# Reshaping a minibinder for an archaeal TrmB domain protein

Our target is an archaeal protein containing the N-terminal domain of the transcription regulator TrmB. The site is a pair of strands, the glycine-rich turn joining them, and the neighboring helices.

Here is the target: MDSLNNEKKIEFQTVEELMMAPEPNFNDVIRCVFKIKDYEIEVYFYLLDHPKSTIAEVSESLKKDRSSIQRSIQTLKDKGMINRKFRVLGVGGFTYIYIALPLEETKKIMERELQIWYNMMNGLVMSFEKANR

And here is our 91-residue starting binder: EPVITRELIDRLNLSDDARRDAEEVMRAVEEGRPLNSLDQLQVYGALLLAAGVISAEEFYRAINDEDPEAALRRLFREALREGRIDQYRDQ

Modelled complex:
Amino acid sequence: MDSLNNEKKIEFQTVEELMMAPEPNFNDVIRCVFKIKDYEIEVYFYLLDHPKSTIAEVSESLKKDRSSIQRSIQTLKDKGMINRKFRVLGVGGFTYIYIALPLEETKKIMERELQIWYNMMNGLVMSFEKANR
Amino acid sequence: EPVITRELIDRLNLSDDARRDAEEVMRAVEEGRPLNSLDQLQVYGALLLAAGVISAEEFYRAINDEDPEAALRRLFREALREGRIDQYRDQ
Repeated sequence: MDSLNNEKKIEFQTVEELMMAPEPNFNDVIRCVFKIKDYEIEVYFYLLDHPKSTIAEVSESLKKDRSSIQRSIQTLKDKGMINRKFRVLGVGGFTYIYIALPLEETKKIMERELQIWYNMMNGLVMSFEKANR
Repeated sequence: EPVITRELIDRLNLSDDARRDAEEVMRAVEEGRPLNSLDQLQVYGALLLAAGVISAEEFYRAINDEDPEAALRRLFREALREGRIDQYRDQ
């Protein structure tokens, strides 16, 4: 997970959205940490409930066109929230299936990223010295 | 004549994403370009199996190996050496 640890921190605009939410919920935190939209969250939860689904199966079940599902799946894969697996279908046939990162692992990532963000922000606050020329 | 053809790929009735990858692997091999990912190596192996060039036993042993990328590359190098395929660029 070196790329996740090296590349992304919670952005101020995402934090602003969370702070402005009248009654923030778990999905608000996912949006903040992973910088994804409700559409991707819907796909992620579908894959949690239906592991090893193909793009066609997700598209049919969520009643969304395949190209939109493919883009969302790519986003989720880039964020480490799902994996693509090669599946052999017999005599040289094959397909791709998708498996969501288990919810407990997603929660561990969210906890880690929020702690990093908190430590960074708190460090900036506590280290400021106005009269320190 | 190429081992992997569009007619072969059509016969497999692949999903859109799998078909796209199969066609890119076919092009890469024909153009002498290396296959650079486990996904591409797995796709090539599946196509060779569909073409009857490698056996199911060879292919499944390779993809289930503890290091499938290395196993697939070894399989393809052996197939090239044995004349089962005419071209394959390792890396």

All structures and binding effects here are computed, not measured. Every swap is in the binder, and each design is built on, and compared with, the best so far, which we call the baseline.

## Ala46Phe

We begin in the binder's third helix, where Ala46 touches only the target's Phe94. What Ala46Phe produces is tighter predicted binding, so it becomes the baseline.

The ring reaches the target's Phe86, Val88, Gly92, Gly93 and Phe94, probably filling space that alanine leaves empty. The binder loses contacts at Ala50 and Tyr60, but its Asn13 gains backbone hydrogen bonds to the target's Gly92 and Phe94, and its Ser15 bonds to the target's Thr95.

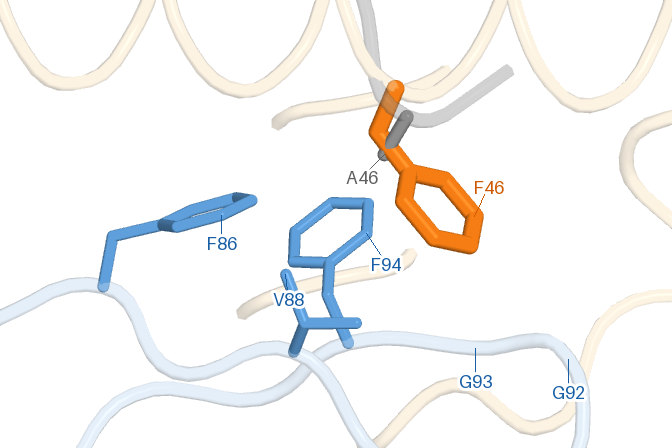
Ala46Phe near Phe86, Val88 and Gly92 to Phe94, with the old side chain gray, the new one orange and the target's residues blue. Only one of the repeated predictions is pictured each time, with dashes for its possible hydrogen bonds; the text counts only contacts that most of the models share.

## Leu12Ala and Phe46Leu

Leu12 only grazes the target's Gly92, while Phe46 has the broad contact we just saw. Swapping in alanine and leucine strongly disfavors binding in the model.

Leu46 keeps only the target's Phe86 and Phe94, and the binder's Asn13 loses a backbone bond. Poorer coverage of the turn may be responsible, though neither swap is isolated.

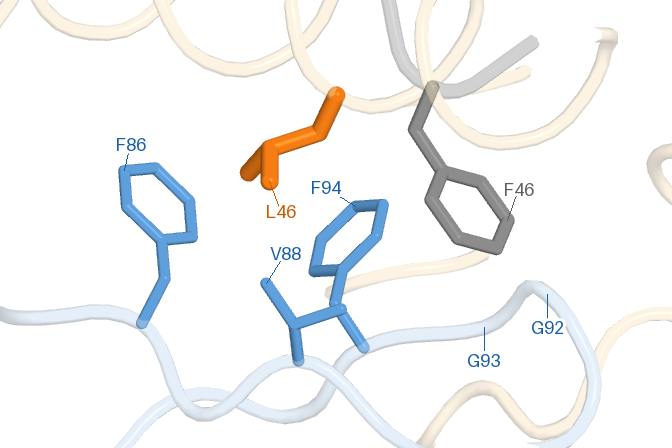
Phe46Leu beside the target's Phe86, Val88 and Gly92 to Phe94.

## Asp17His and Phe46Met

Asp17 lies against the target's Ile55 and Tyr96 and hydrogen-bonds to its Tyr98. With histidine here and methionine replacing Phe46, the modelled interface is far worse than the baseline's.

No reliable placement emerges. Losing either the carboxylate or the ring could account for that.

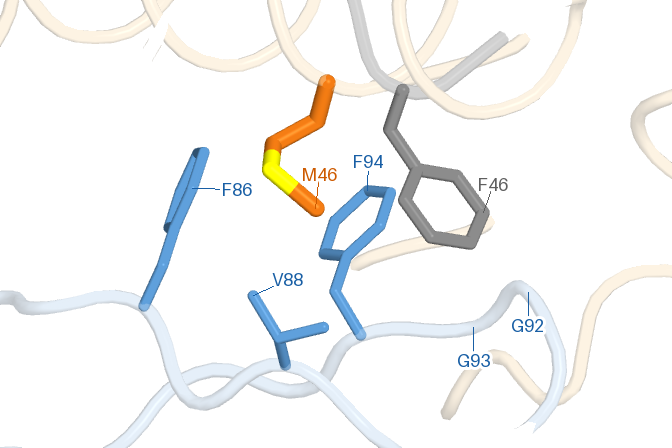
Phe46Met near the target's Phe86, Val88 and Gly92 to Phe94.

## Gln42Arg and Gly45Ala

Gln42 rests on the target's Phe86, and Gly45 makes no lasting contact. For arginine and alanine here, the predicted change in binding is an increase, and we keep both.

The contacts hardly change, so they don't explain it. Arginine may suit the aromatic face, or alanine may steady the helix.

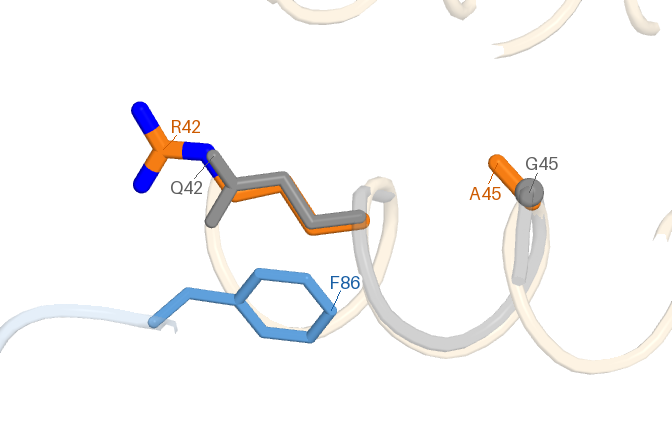
Gln42Arg and Gly45Ala with the target's Phe86.

## Asn13Asp, Arg42Gln and Phe46His

Asn13 pairs with the target's backbone, Arg42 meets its Phe86, and Phe46 covers its turn. What these three swaps produce is weaker predicted binding.

Yet Asp13 keeps the pairing, Gln42 still touches the target's Phe86, and His46 adds hydrogen bonds to the turn's backbone. These contacts leave the decline unexplained.

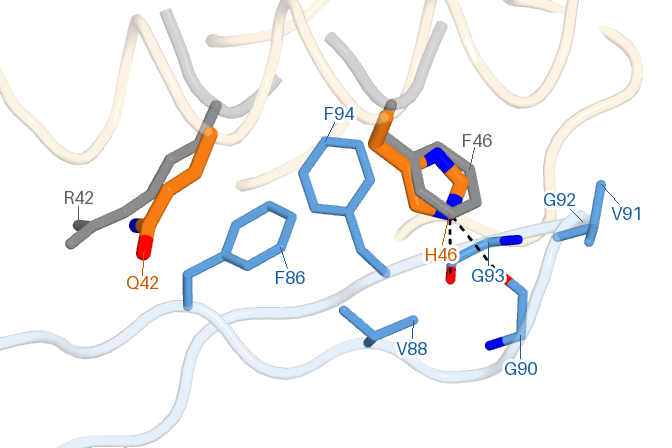
Phe46His and Arg42Gln near the target's Phe86, Val88 and Gly90 to Phe94.

## Gln40His, Phe46His and Gln87His

Neither glutamine holds a steady contact, while Phe46 touches the target's Val88 and Gly92 to Phe94. Histidine at all three positions favors binding in the model, giving us a new baseline.

His46 lies against the target's Gly93 and Phe94 and hydrogen-bonds to the backbone of its Gly90 and Gly93. The binder's Leu49 also picks up the target's Val91. Glycines leave backbone exposed, which plausibly suits a polar ring. But His46 also appeared in the previous design, so its companions matter, and we cannot credit it alone.

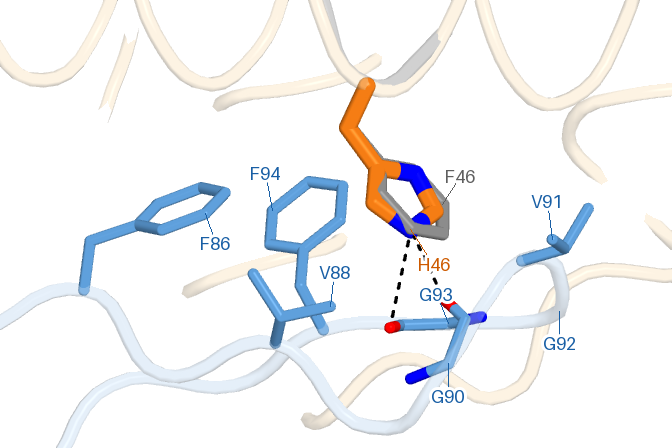
Phe46His beside the target's Phe86, Val88 and Gly90 to Phe94.

## Arg42Glu and Ala50Leu

Arg42 sits on the target's Phe86, and Ala50 just brushes its Val91. With glutamate and leucine, the computed interface is much poorer.

Leu50 gains the target's Gly92 to Phe94, but the binder's Asp17 loses the target's Ile55 and Tyr98. Added bulk may shift the binder, or the charge reversal may hurt.

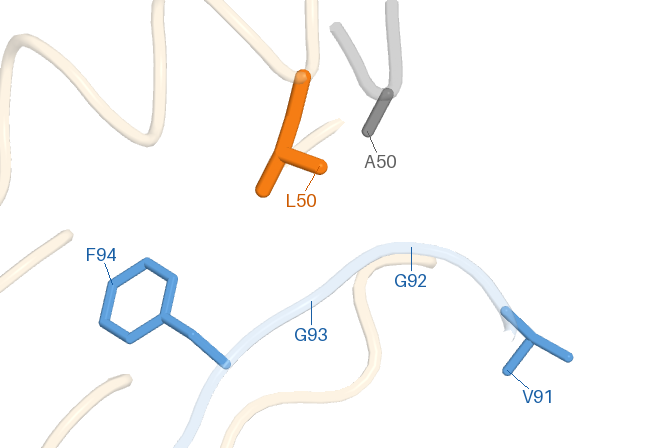
Ala50Leu near the target's Val91 to Phe94.

## Asp16Gln, Ala18Ile and Arg20Ser

In the second helix, Asp16 forms a salt bridge with the target's Arg66, Ala18 nestles against its Phe94 and Tyr96, and Arg20 hydrogen-bonds to its Gln70. The predicted change for these swaps is a steep decrease in binding.

The docking becomes uncertain, perhaps because two polar links go just as a snug spot gets crowded.

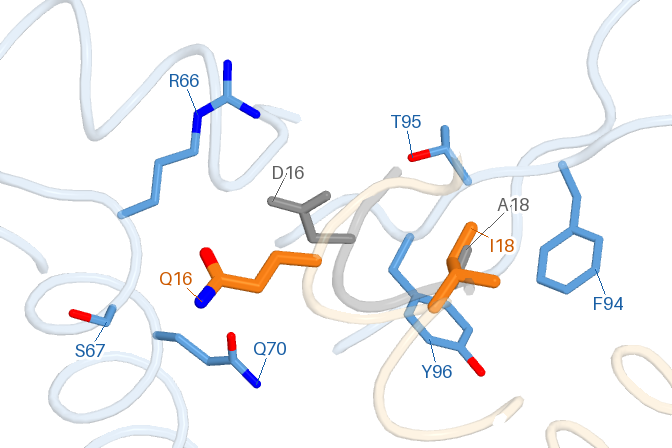
Ala18Ile and Asp16Gln near the target's Arg66, Gln70, Phe94 and Tyr96.

## Ala18Ile and His46Phe

Ala18 faces the target's two rings, and His46 bonds to its turn. What isoleucine and phenylalanine produce is far weaker predicted binding.

Again the model cannot settle the complex. Phe46 worked in earlier baselines, so suspicion falls on the branched Ile18.

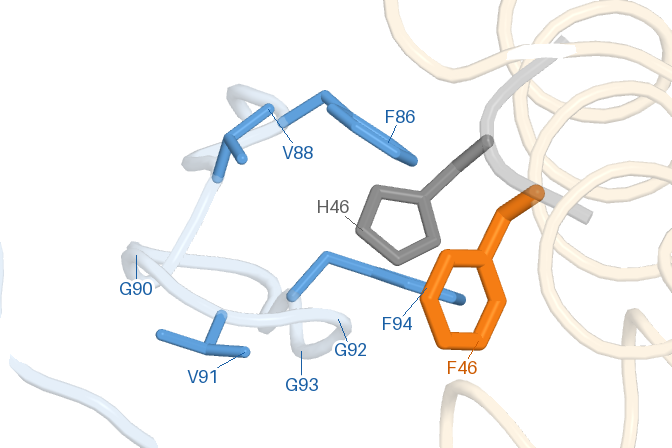
His46Phe beside the target's Phe86, Val88 and Gly90 to Phe94.

## Asp21Leu

Asp21 makes a salt bridge to the target's Arg84 and a hydrogen bond to its Tyr96. Leucine here heavily disfavors modelled binding.

No convincing arrangement remains. Leucine is similar in size but can make neither bond, so this lone swap suggests the carboxylate is an anchor.

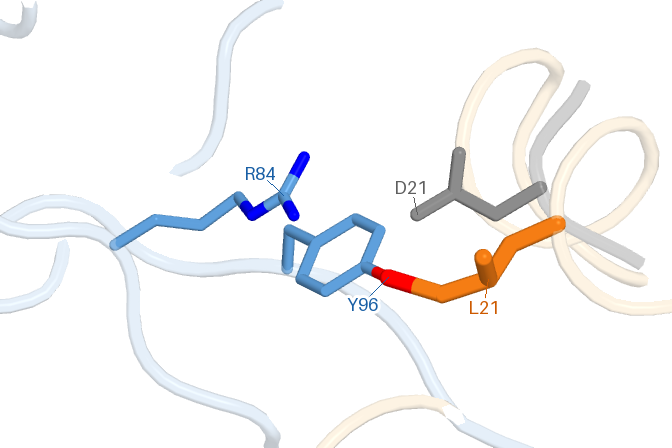
Asp21Leu with the target's Arg84 and Tyr96.

## Leu14Tyr, Asp17Glu and Asp21Lys

Leu14 touches the target's Gly93 and Phe94, while the two aspartates engage its Tyr98, Tyr96 and Arg84. After these swaps, the predicted interface falls far below the baseline's.

The binder's position is unresolved. Lysine facing arginine would be repulsive, though the two enlarged side chains could also contribute.

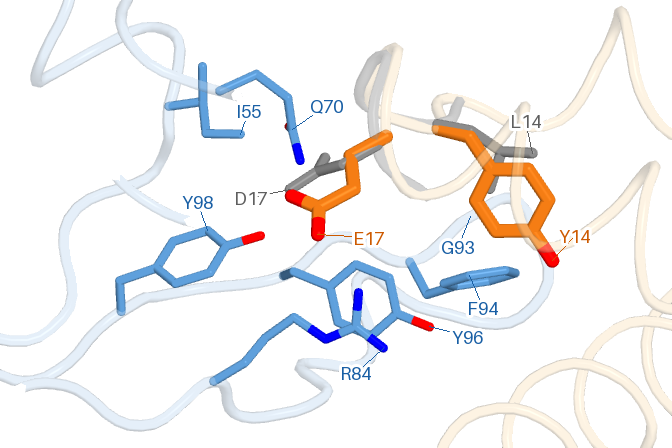
Asp17Glu and Leu14Tyr, laid onto the earlier design's pose, near the target's Ile55, Phe94, Tyr96 and Tyr98.

## His46Leu

His46 offers the target's turn both a ring and hydrogen bonds. With leucine alone, the computed change is a large decrease in binding.

Leu46 touches more of the target, including Phe86 and Val88, but cannot hydrogen-bond through its side chain, and the binder's Asn13 loses both backbone bonds. Since phenylalanine supported that pairing too, a flat ring may help hold the turn in register.

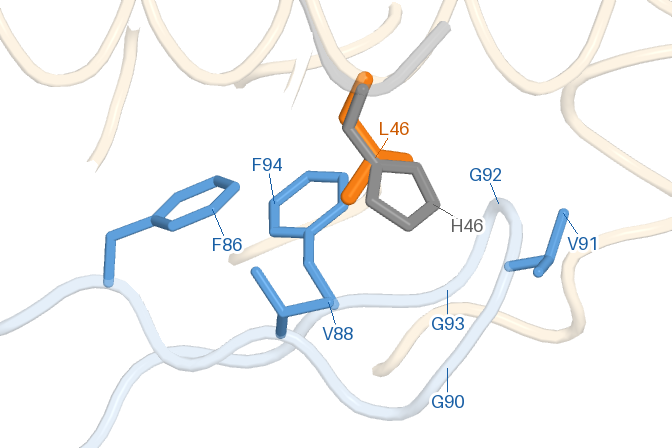
His46Leu near the target's Phe86, Val88 and Gly90 to Phe94.

## Asn13His and Leu14Glu

These neighbors form the binder's short strand, running along the target's Gly92 to Phe94. What histidine and glutamate produce is much weaker expected binding.

The model finds no dependable fit. Burying glutamate against phenylalanine is probably costly, though His13 may share the blame.

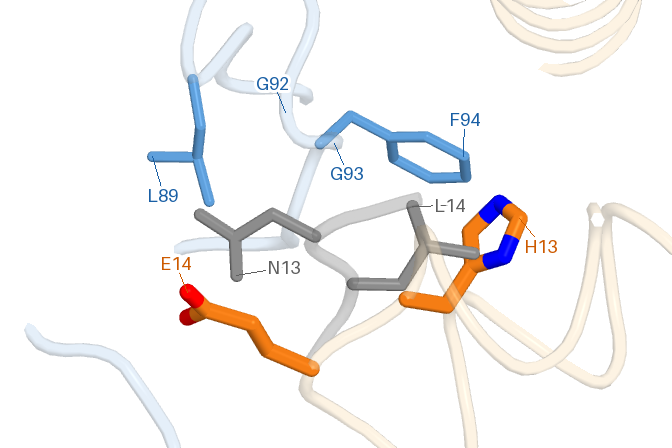
Leu14Glu and Asn13His beside the target's Leu89 and Gly92 to Phe94.

## Leu12Phe and Ala18Gly

Leu12 leans on the target's Gly92, and Ala18 on its Phe94 and Tyr96. This pair of swaps sharply disfavors predicted binding.

The placement turns doubtful. Phenylalanine may crowd the turn, while glycine removes a methyl contact and can loosen a helix.

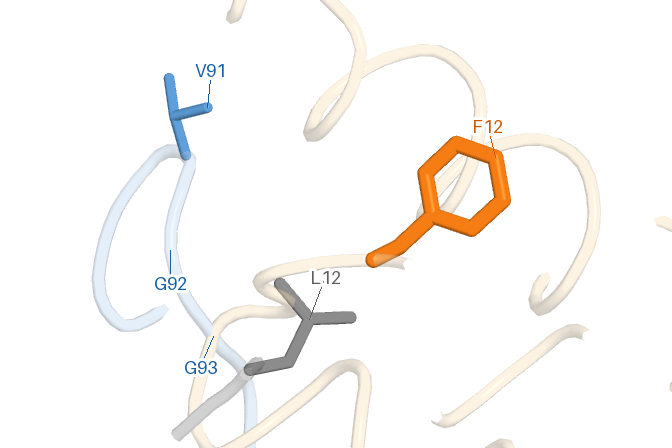
Leu12Phe, laid onto the earlier design's pose, near the target's Val91 to Gly93.

## Leu12Tyr, Asn13Tyr and Asp39Lys

Leu12 and Asn13 border the target's turn, and Asp39 forms another salt bridge with its Arg84. With two tyrosines and a lysine, the modelled interface is far worse.

We get no trustworthy complex, which could reflect charge repulsion, bulk at the turn, or both.

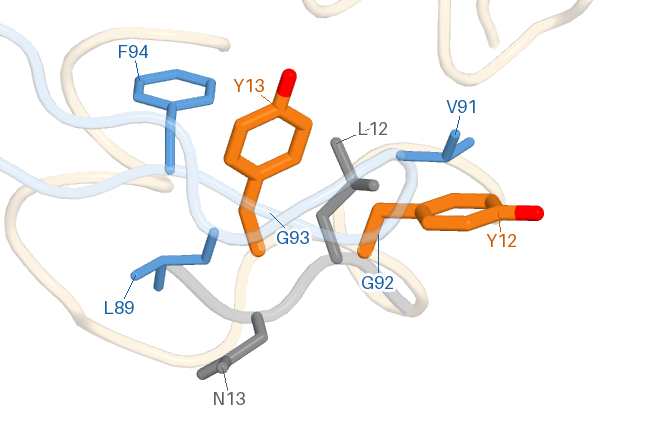
Asn13Tyr and Leu12Tyr, laid onto the earlier design's pose, near the target's Leu89 and Val91 to Phe94.

## Arg42Gln, Val43Ala and Leu49Ala

Arg42 and Val43 share the target's Phe86, Val43 also meets its Phe94, and Leu49 touches its Val91. Shortening all three gives a large predicted drop in binding.

Ala43 loses the target's Phe86 and Ala49 loses its Val91, so thinner hydrophobic packing is a likely contributor.

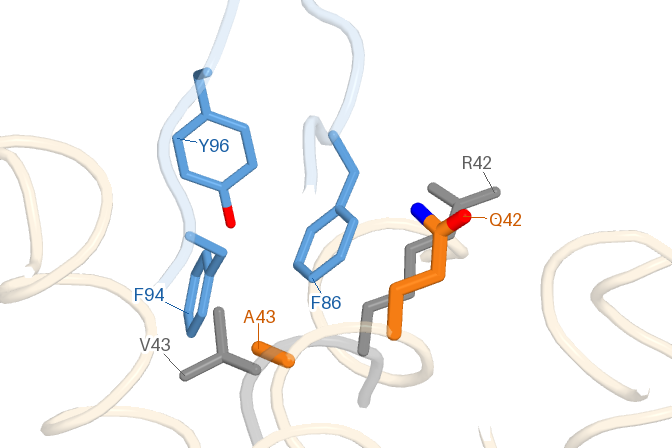
Val43Ala and Arg42Gln with the target's Phe86, Phe94 and Tyr96.

## Leu14Trp

Leu14 fits against the target's Gly93 and Phe94. What tryptophan produces here is far weaker computed binding.

The binder finds no clear seat. The large indole probably lacks room beside the paired strands.

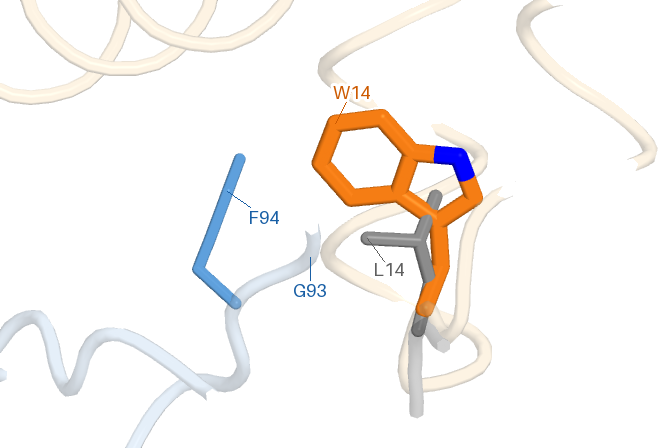
Leu14Trp beside the target's Gly93 and Phe94.

## Leu12Ile, Asp17Arg and Arg42Tyr

Leu12 contacts the target's Gly92, Asp17 bonds to its Tyr98, and Arg42 lies on its Phe86. Together, these swaps strongly disfavor binding in the prediction.

The geometry is too uncertain to read. Arg17 brings positive charge toward an already basic surface, one possible cause among three.

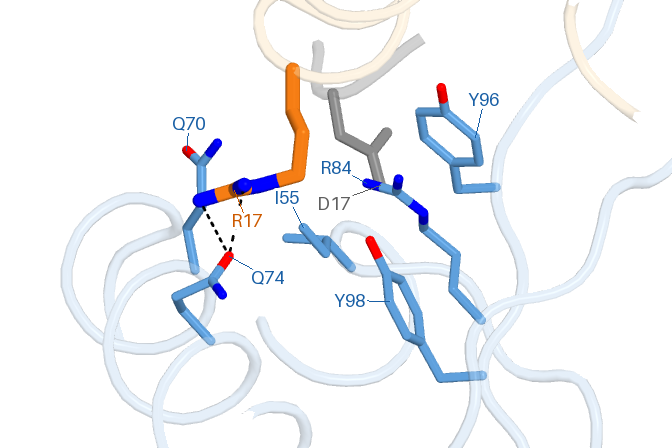
Asp17Arg near the target's Ile55, Arg84, Tyr96 and Tyr98.

## What this target wants

The best design carries Gln40His, Gln42Arg, Gly45Ala, Ala46His and Gln87His. Its interface is confidently modelled, and its predicted binding is far better than the start's.

Here is its sequence: EPVITRELIDRLNLSDDARRDAEEVMRAVEEGRPLNSLDHLRVYAHLLLAAGVISAEEFYRAINDEDPEAALRRLFREALREGRIDHYRDQ

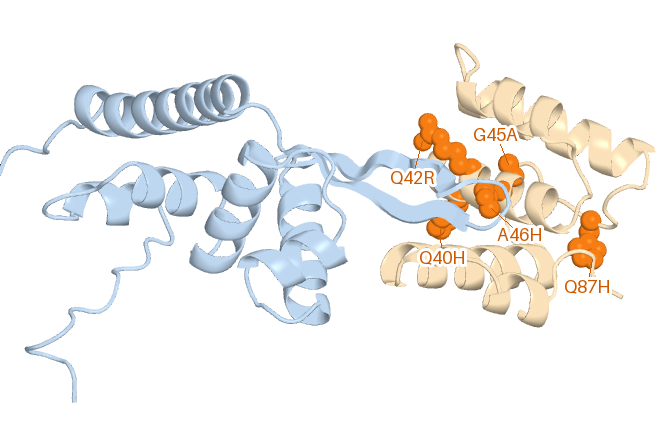
The final complex, target pale blue and binder pale orange, with side chains that differ from the start as orange spheres.

At the target's turn, the predictions favor a flat ring at binder position 46, with histidine able to bond to the exposed backbone, and strand pairing through position 13. Around the target's Phe86, Val91 and Phe94, they favor modest hydrophobic side chains: the binder's Leu14, Ala18, Val43 and Leu49, with Leu12 and Arg42 alongside.

On the polar side, they favor binder aspartates at 21 and 39 facing the target's Arg84, at 16 facing its Arg66, and at 17 facing its Tyr98. Of these, only position 21 is tested alone.

The clearest things to avoid are leucine at 21 or 46 and tryptophan at 14. Combined swaps also argue, less directly, against resizing Ala18, enlarging Ala50, trimming the third helix's hydrophobic side chains, or pointing positive charge at the target's Arg84.